# Mutating a helical minibinder against a Saprospirales transcriptional repressor

The starting design was an 88-residue helical minibinder that lay with its first helix against a transcriptional repressor from a Saprospirales bacterium. All structures and binding effects described here were computed, and none was measured.

Target sequence: MTKAEHKLKLLGIRKTPIRIEMLDIFIGSAGKALSNKDIELDLEDPDRITVYRTLKTFEQKGLIHQVMDGTGVTKFAICIDDCDDHSHHDEHAHFRCEKCGKTICLDGGITLPSDIPNGYRIKNAHLVLEGWCAECK

Starting binder: SELEEIQEYFEFLKFYFINAGSGEIANIRRFAERLMRRVAGYPELARLLRRFIRLLKILERDPNNREARREATEVVERMIEIAERLQQ

In silico complex, binder last:
């Protein structure tokens, strides 16, 4: 039983071949943020809406979260800690290394500004730090 | 529900469109064209989806058309907003 199969079982997510395969891809990426294109390259003849639905299921269950790293491409990263209280998908700060191009999730959440005007509706919030990782400093 | 599925398809269209290179626009358009049947009962959504499809045809011929890209993004976001409101 793979690590992916075990995680799906623990979270009560029905195991399907695509769910196992995609979660294995995330686990094997060691916390690096992946685009849908990155994921699709490792899949055999993927159905793109099925990949999209799987990404949304994983996000809703707290296995992965969305990463906007300033490149204009949506990416996803596995949550570093296992979901211990089952489900909340928390937004995190992310760090993009300018030299190696990797994007990782940082611990902690995003605090929204208190000065948002009345009547404005927030749809998404993202925080990205850019710099050099410990290996590239 | 039917509207929840329609909203999911619009969110998928938006996701794909935003993350697509120029070579993928035709695939997005073909998917949008298939959705026309699903939105036939919602005239405003059908009108917007036809507009989205026309904008994608422009982008297939002129991938660097920033105005068409901006407008297509606004249209798909509008369709999602309407689908959300119809479910409330």
């Amino acid at each position: 039983m793979t690590k992916a199969e075990h995680k799906l079982k623990l979270l009560g997510i029905r195991k399907t071949p695509i769910r196992i395969e995609m979660l294995d891809i995330f686990i094997g990426s060691a916390g690096k943020a992946l685009s849908n294109k990155d994921i699709e390259l490792d899949l055999e003849d993927p159905d793109r809406i099925t990949v999209y639905r799987t990404l949304k299921t994983f996000e809703q269950k707290g296995l992965i979260h969305q990463v906007m790293d300033g490149t204009g491409v949506t990416k996803f990263a596995i949550c570093i800690d296992d979901c211990d209280d089952h489900s909340h998908h928390d937004e995190h700060a992310h760090f993009r290394c300018e030299k190696c191009g990797k994007t990782i999730c940082l611990d902690g959440g995003i605090t929204l500004p208190s000065d948002i005007p009345n009547g404005y509706r927030i749809k998404n919030a993202h925080l990205v730090l850019e710099g050099w990782c410990a290996e590239c400093k | 529900s039917e509207l929840e599925e329609i909203q999911e398809y619009f969110e998928f269209l938006k996701f794909y469109f935003i993350n697509a290179g120029s070579g993928e626009i035709a695939n997005i358009r073909r998917f949008a064209e298939r959705l026309m049947r699903r939105v036939a009962g919602y005239p405003e959504l059908a009108r917007l989806l036809r507009r989205f499809i026309r904008l994608l045809k422009i982008l297939e011929r002129d991938p660097n058309n920033r105005e068409a890209r901006r407008e297509a993004t606004e249209v798909v976001e509008r369709m999602i907003e309407i689908a959300e409101r119809l479910q409330q």

On the binder's first helix, Y9 rested against target I49, F12 sat among target R48, I49 and Y52, and F15 met target N36, Y52, T74 and F76. Polar contacts flanked these rings. Binder E8 formed a salt bridge with target R53, and binder N19 hydrogen-bonded to the backbone of target T74. Target R48 both packed against and hydrogen-bonded to binder Y16, and it paired with E24 on the binder's second helix.

## 1. Positions 9, 27 and 31

Think of Y to R at position 9, N to L at 27 and F to N at 31, taken together, as a predicted downgrade to binding. Binder Y9 had leaned on target I49, while F31 and N27 had grazed target I49 and R48, respectively. The mutant could not be placed reliably, but polar replacements probably made poor neighbours for an isoleucine.

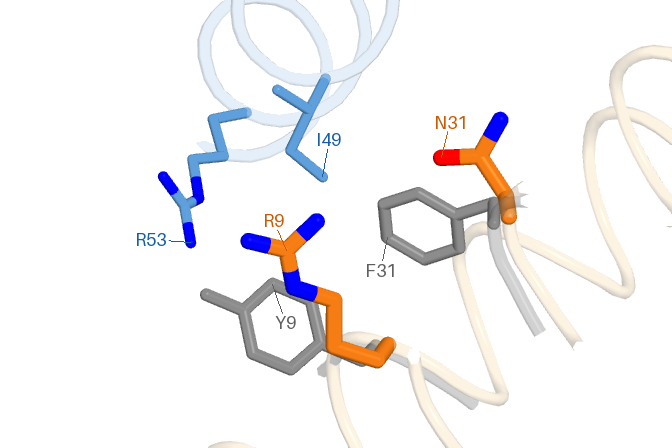
Y to R at 9 and F to N at 31, with old side chains gray, new ones orange, and target I49 and R53 blue. The close-ups each come from a single predicted structure, whose polar contacts are dashed; some don't hold up in repeat predictions, and the text doesn't count them.

## 2. Positions 8, 11 and 15

With E to V at position 8, E to I at 11 and F to Y at 15, the binder was predicted to bind far less tightly than the running best. No dependable pose emerged. Valine could not keep the salt bridge to target R53, and the added hydroxyl may have fitted badly near target Y52 and F76.

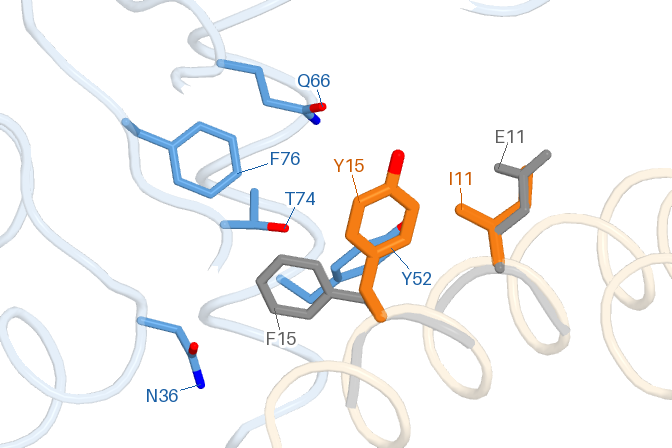
F to Y at 15 and E to I at 11, overlaid on the earlier pose near target N36, Y52, T74 and F76.

## 3. Position 19

N to K at position 19 was flagged for a large predicted loss of affinity. The asparagine had hydrogen-bonded to the backbone of target T74. The mutant's placement was uncertain, but a backbone partner demands precise geometry, which the longer, charged lysine probably could not supply.

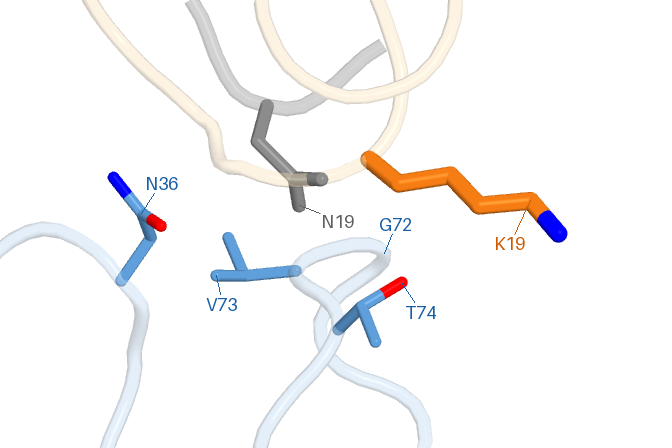
N to K at 19, beside target N36, G72, V73 and T74.

## 4. Positions 8, 11 and 15

E to D at position 8, E to L at 11 and F to S at 15 amounted to a severe downgrade in modelled binding. There was no trustworthy complex to inspect. Aspartate kept the charge facing target R53, so suspicion fell mainly on serine, which could hardly replace a ring against target Y52 and F76.

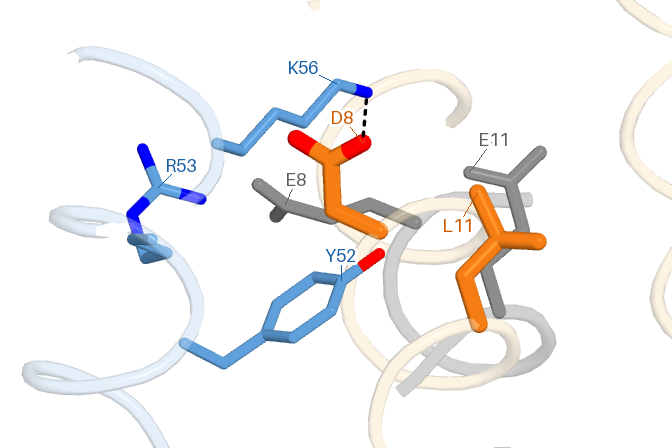
E to D at 8 and E to L at 11, with target Y52, R53 and K56.

## 5. Position 27

The mutant with N to V at position 27 was predicted to bind about as tightly as the running best. Either side chain only brushed target R48, so little seemed to be at stake. Binder N19 picked up a hydrogen bond to target N36 without evident benefit, and the starting design was kept.

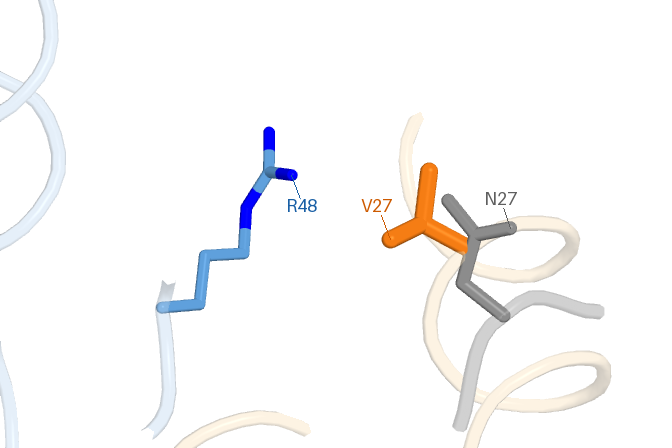
N to V at 27, next to target R48.

## 6. Positions 11, 12 and 24

E to H at position 11, F to I at 12 and E to M at 24 pointed to a steep fall in computed affinity. The pose was unresolved. The mutations removed both the ring lying among target R48, I49 and Y52 and the acid paired with that arginine, and either loss could have hurt.

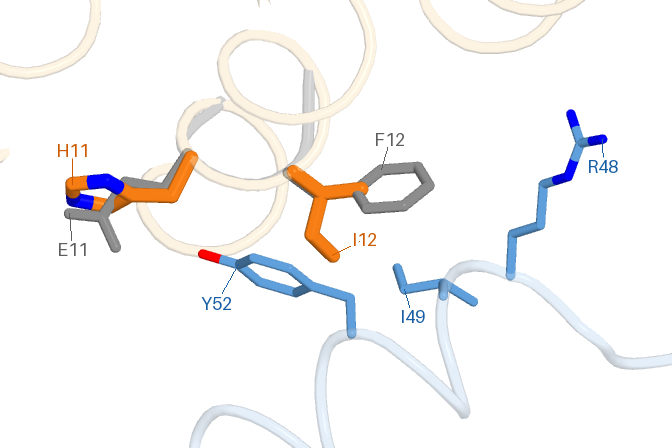
F to I at 12 and E to H at 11, overlaid on the earlier pose with target R48, I49 and Y52.

## 7. Positions 9, 12 and 16

Think of Y to M at position 9, F to W at 12 and Y to I at 16 as a major predicted downgrade. The original rings had covered target R48, I49 and Y52, and isoleucine could not reproduce the hydrogen bond from binder Y16. With no reliable pose and several changes at once, the blame could not be apportioned.

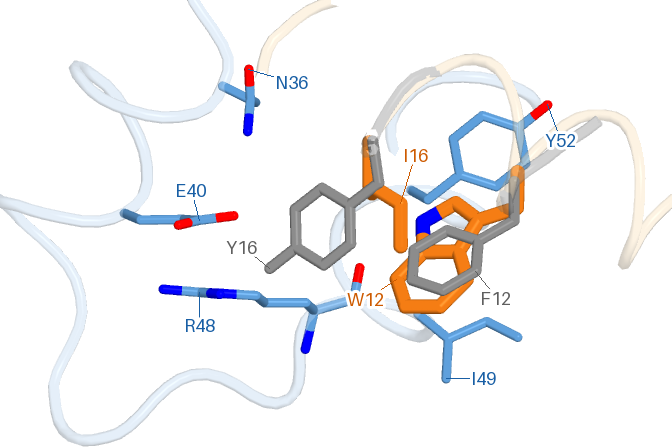
F to W at 12 and Y to I at 16, overlaid on the earlier pose near target E40, R48, I49 and Y52.

## 8. Position 12

With F to W at position 12 alone, the binder was expected to bind much more weakly than the running best. It found no convincing placement. The space among target R48, I49 and Y52 apparently suited a phenyl ring better than the bulkier indole, which could also have accounted for the previous result.

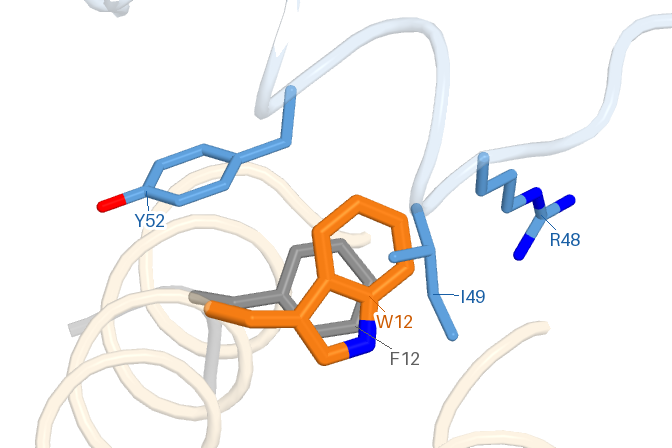
F to W at 12, among target R48, I49 and Y52.

## 9. Positions 8, 17 and 27

E to F at position 8, F to L at 17 and N to V at 27 were flagged for a predicted affinity gain. Binder F8 traded the salt bridge with target R53 for packing against target I49, Y52 and R53. Binder L17 made no steady contact, and V27 still only skimmed target R48.

Elsewhere, binder Y16 moved its hydrogen bond from target R48 to E40 and leaned on target N36, binder N19 bonded to that same asparagine, and binder E24 lost its salt bridge. The new ring was the likeliest contributor, though it was not tested alone. This mutant became the running best.

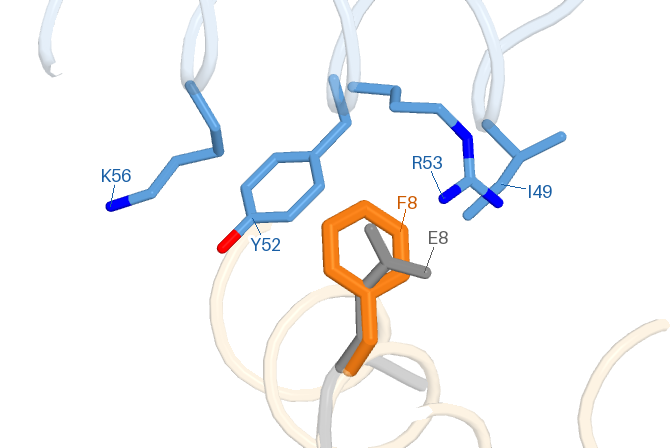
E to F at 8, with target I49, Y52, R53 and K56.

## 10. Positions 11, 15 and 16

E to A at position 11, F to V at 15 and Y to S at 16 made for a sharp downgrade in predicted binding. The mutant had no well-defined pose. Small side chains presumably left target Y52, F76 and R48 less covered, and serine was probably too short to reach target E40.

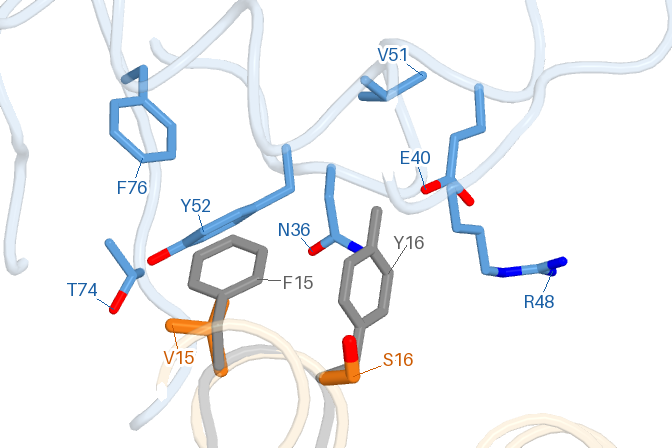
F to V at 15 and Y to S at 16, overlaid on the earlier pose near target N36, E40, R48, Y52 and F76.

## 11. Positions 8, 12 and 19

The mutant carrying F to M at position 8, F to Y at 12 and N to H at 19 bound far less tightly than the running best in the prediction. Its contacts could not be read reliably. Histidine may have disrupted the hydrogen bonds to target N36 and T74, although altered packing around target I49 and Y52 was also plausible.

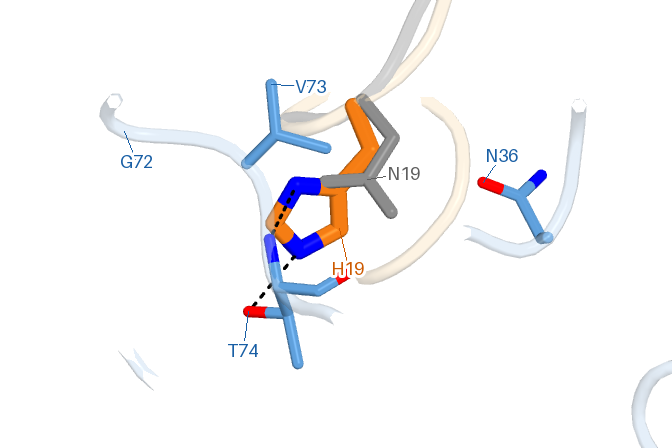
N to H at 19, beside target N36, G72, V73 and T74.

## 12. Position 20

A to G at position 20 registered a gain in computed affinity. Neither residue in this binder loop touched the target steadily. Binder E24 regained its salt bridge with target R48, while binder N19 lost its contacts with target N36 and V73. Glycine may have eased the turn between the helices, but the contacts did not clearly explain the gain. G20 was carried forward.

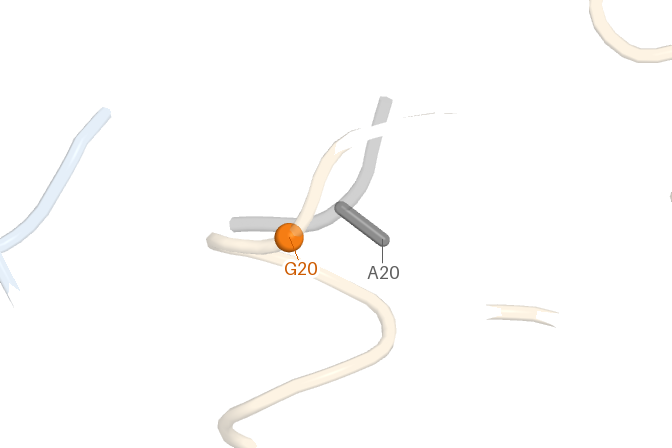
A to G at 20, with no target residue near enough to draw.

## 13. Positions 23, 36 and 84

Think of G to S at position 23, M to L at 36 and E to R at 84 as neutral for predicted binding. These sites on the binder's second and fourth helices had no lasting target contact before or after. The running best stayed as it was.

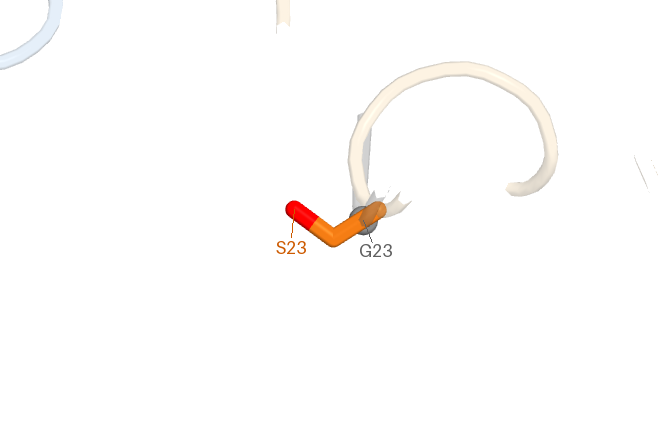
G to S at 23, with no target residue within drawing range.

## 14. Position 15

With F to L at position 15, the binder was predicted to hold the target far less tightly than the running best. Leucine still met target N36, Y52 and T74 but no longer reached F76, and binder F31 came away from target I49. New hydrogen bonds, from binder Y9 to target R53 and from binder Y16 and N19 to target N36, did not compensate. The reach and flat face of phenylalanine seemed to matter beyond simple hydrophobicity.

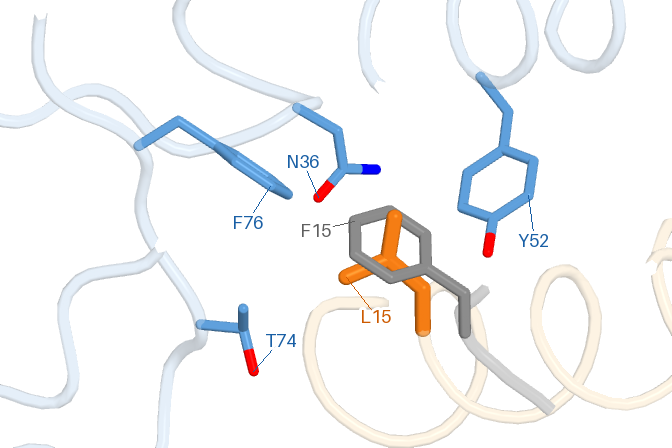
F to L at 15, among target N36, Y52, T74 and F76.

## 15. Positions 8, 11 and 16

F to A at position 8, E to P at 11 and Y to E at 16 were flagged for a heavy loss of predicted affinity. No credible pose remained, and each mutation was suspect. Alanine gave up the ring's packing, proline could distort the first helix, and glutamate put a negative charge where tyrosine had bonded to target E40.

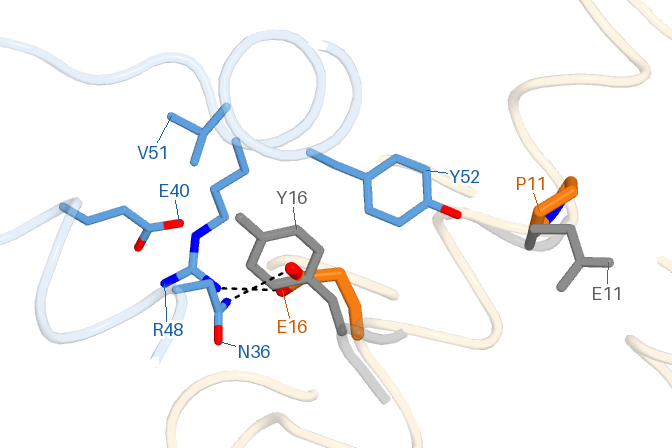
Y to E at 16 and E to P at 11, near target N36, E40, R48 and Y52.

## 16. Positions 11, 14 and 24

E to Q at position 11, K to Q at 14 and E to D at 24 amounted to an upgrade in modelled binding. Binder Q11 still grazed target Y52, and Q14 had no steady contact. Binder D24, like the glutamate, paired with target R48 while lying near the like charge of target E40. Binder N19 recovered its contacts with target N36 and V73, and binder F15 lost target T74. These shifts singled out no cause, and all three mutations entered the running best.

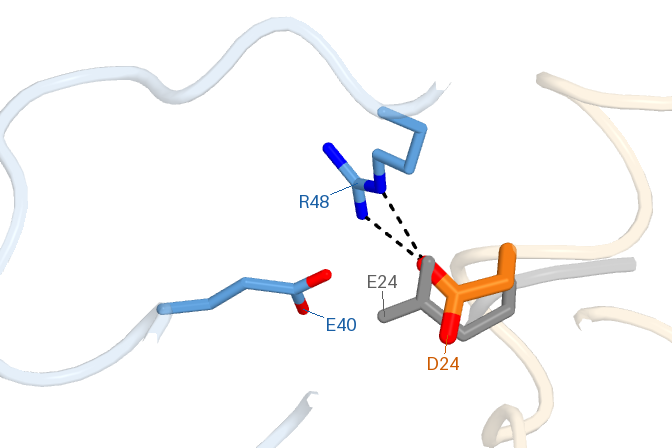
E to D at 24, with target E40 and R48.

## 17. Positions 15, 21 and 31

The mutant with F to L at position 15, G to W at 21 and F to N at 31 was expected to bind far more weakly than the running best. Its position on the target was uncertain. L15 had already been costly alone, and losing binder F31 from target I49 or crowding the binder's loop with tryptophan may have added to that.

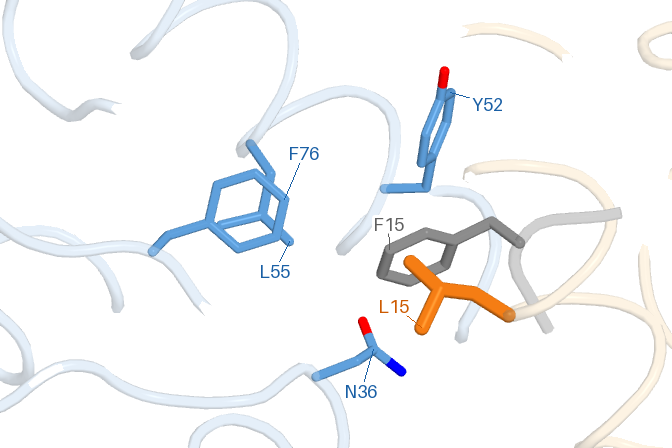
F to L at 15, near target N36, Y52, L55 and F76.

## 18. Positions 12, 15 and 24

F to N at position 12, F to I at 15 and D to S at 24 signalled a large drop in computed affinity. The complex could not be modelled with confidence. Both central phenylalanines against target Y52 were gone, along with the charge facing target R48, probably leaving too little to seat the helix.

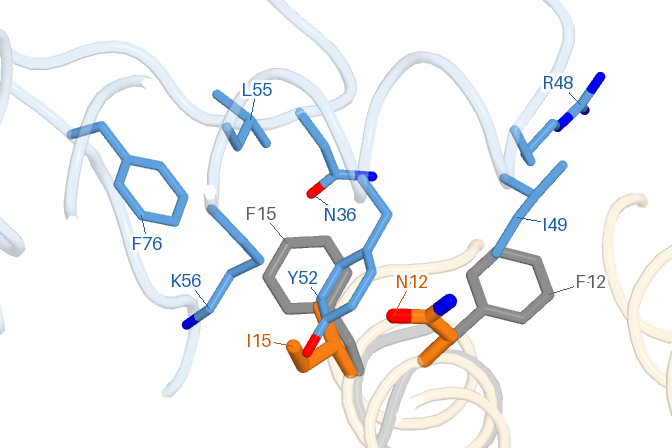
F to N at 12 and F to I at 15, overlaid on the earlier pose near target N36, R48, I49, Y52 and F76.

## 19. Position 8

Think of F to D at position 8 as a predicted downgrade to binding. The ring had lain against target Y52, R53 and K56, whereas aspartate formed salt bridges with the latter two. Exposed ion pairs compete with water, so covering the tyrosine and the aliphatic stems of those basic residues was probably worth more. F8 was retained.

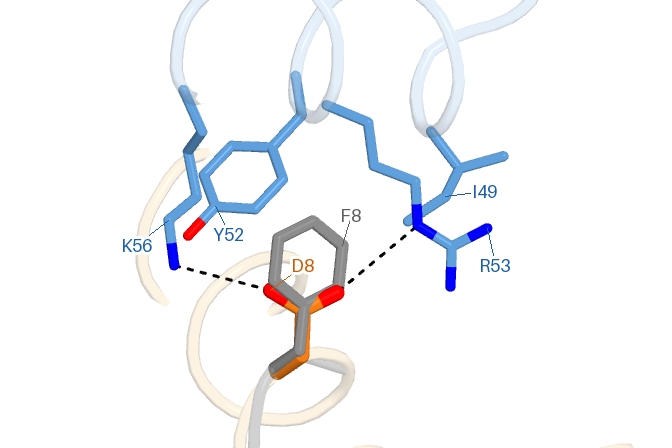
F to D at 8, with target I49, Y52, R53 and K56.

## The final design and what the target wants

The best design overall was mutant 16, predicted to bind far better than the start. It carried F8, Q11, Q14, L17, G20, D24 and V27, and its interface was modelled with confidence.

Final binder: SELEEIQFYFQFLQFYLINGGSGDIAVIRRFAERLMRRVAGYPELARLLRRFIRLLKILERDPNNREARREATEVVERMIEIAERLQQ

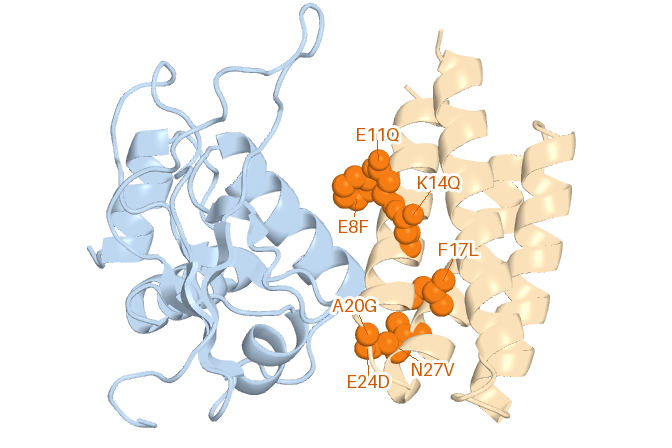
The final complex, with the target pale blue, the binder pale orange and side chains that differ from the start as orange spheres.

The predictions favored an aromatic helix face with phenylalanine at binder position 12, against target R48, I49 and Y52, and at 15, reaching target F76. At position 8 they preferred phenylalanine to an acid, despite the basic residues opposite. Binder Y9 and F31 covered target I49 and binder V27 rested on target R48, though none was shown to help by itself.

Around that core, the favored design kept N19 bonded to target N36 and the T74 backbone, Y16 bonded to target E40, an acid at 24 facing target R48, and glycine in the loop at 20. The clearest changes to avoid were tryptophan at 12, leucine at 15, lysine at 19 and, less severely, aspartate at 8. Every mutant that replaced binder F12, F15, Y16 or N19 was predicted to bind far more weakly, although Y16 was never changed alone.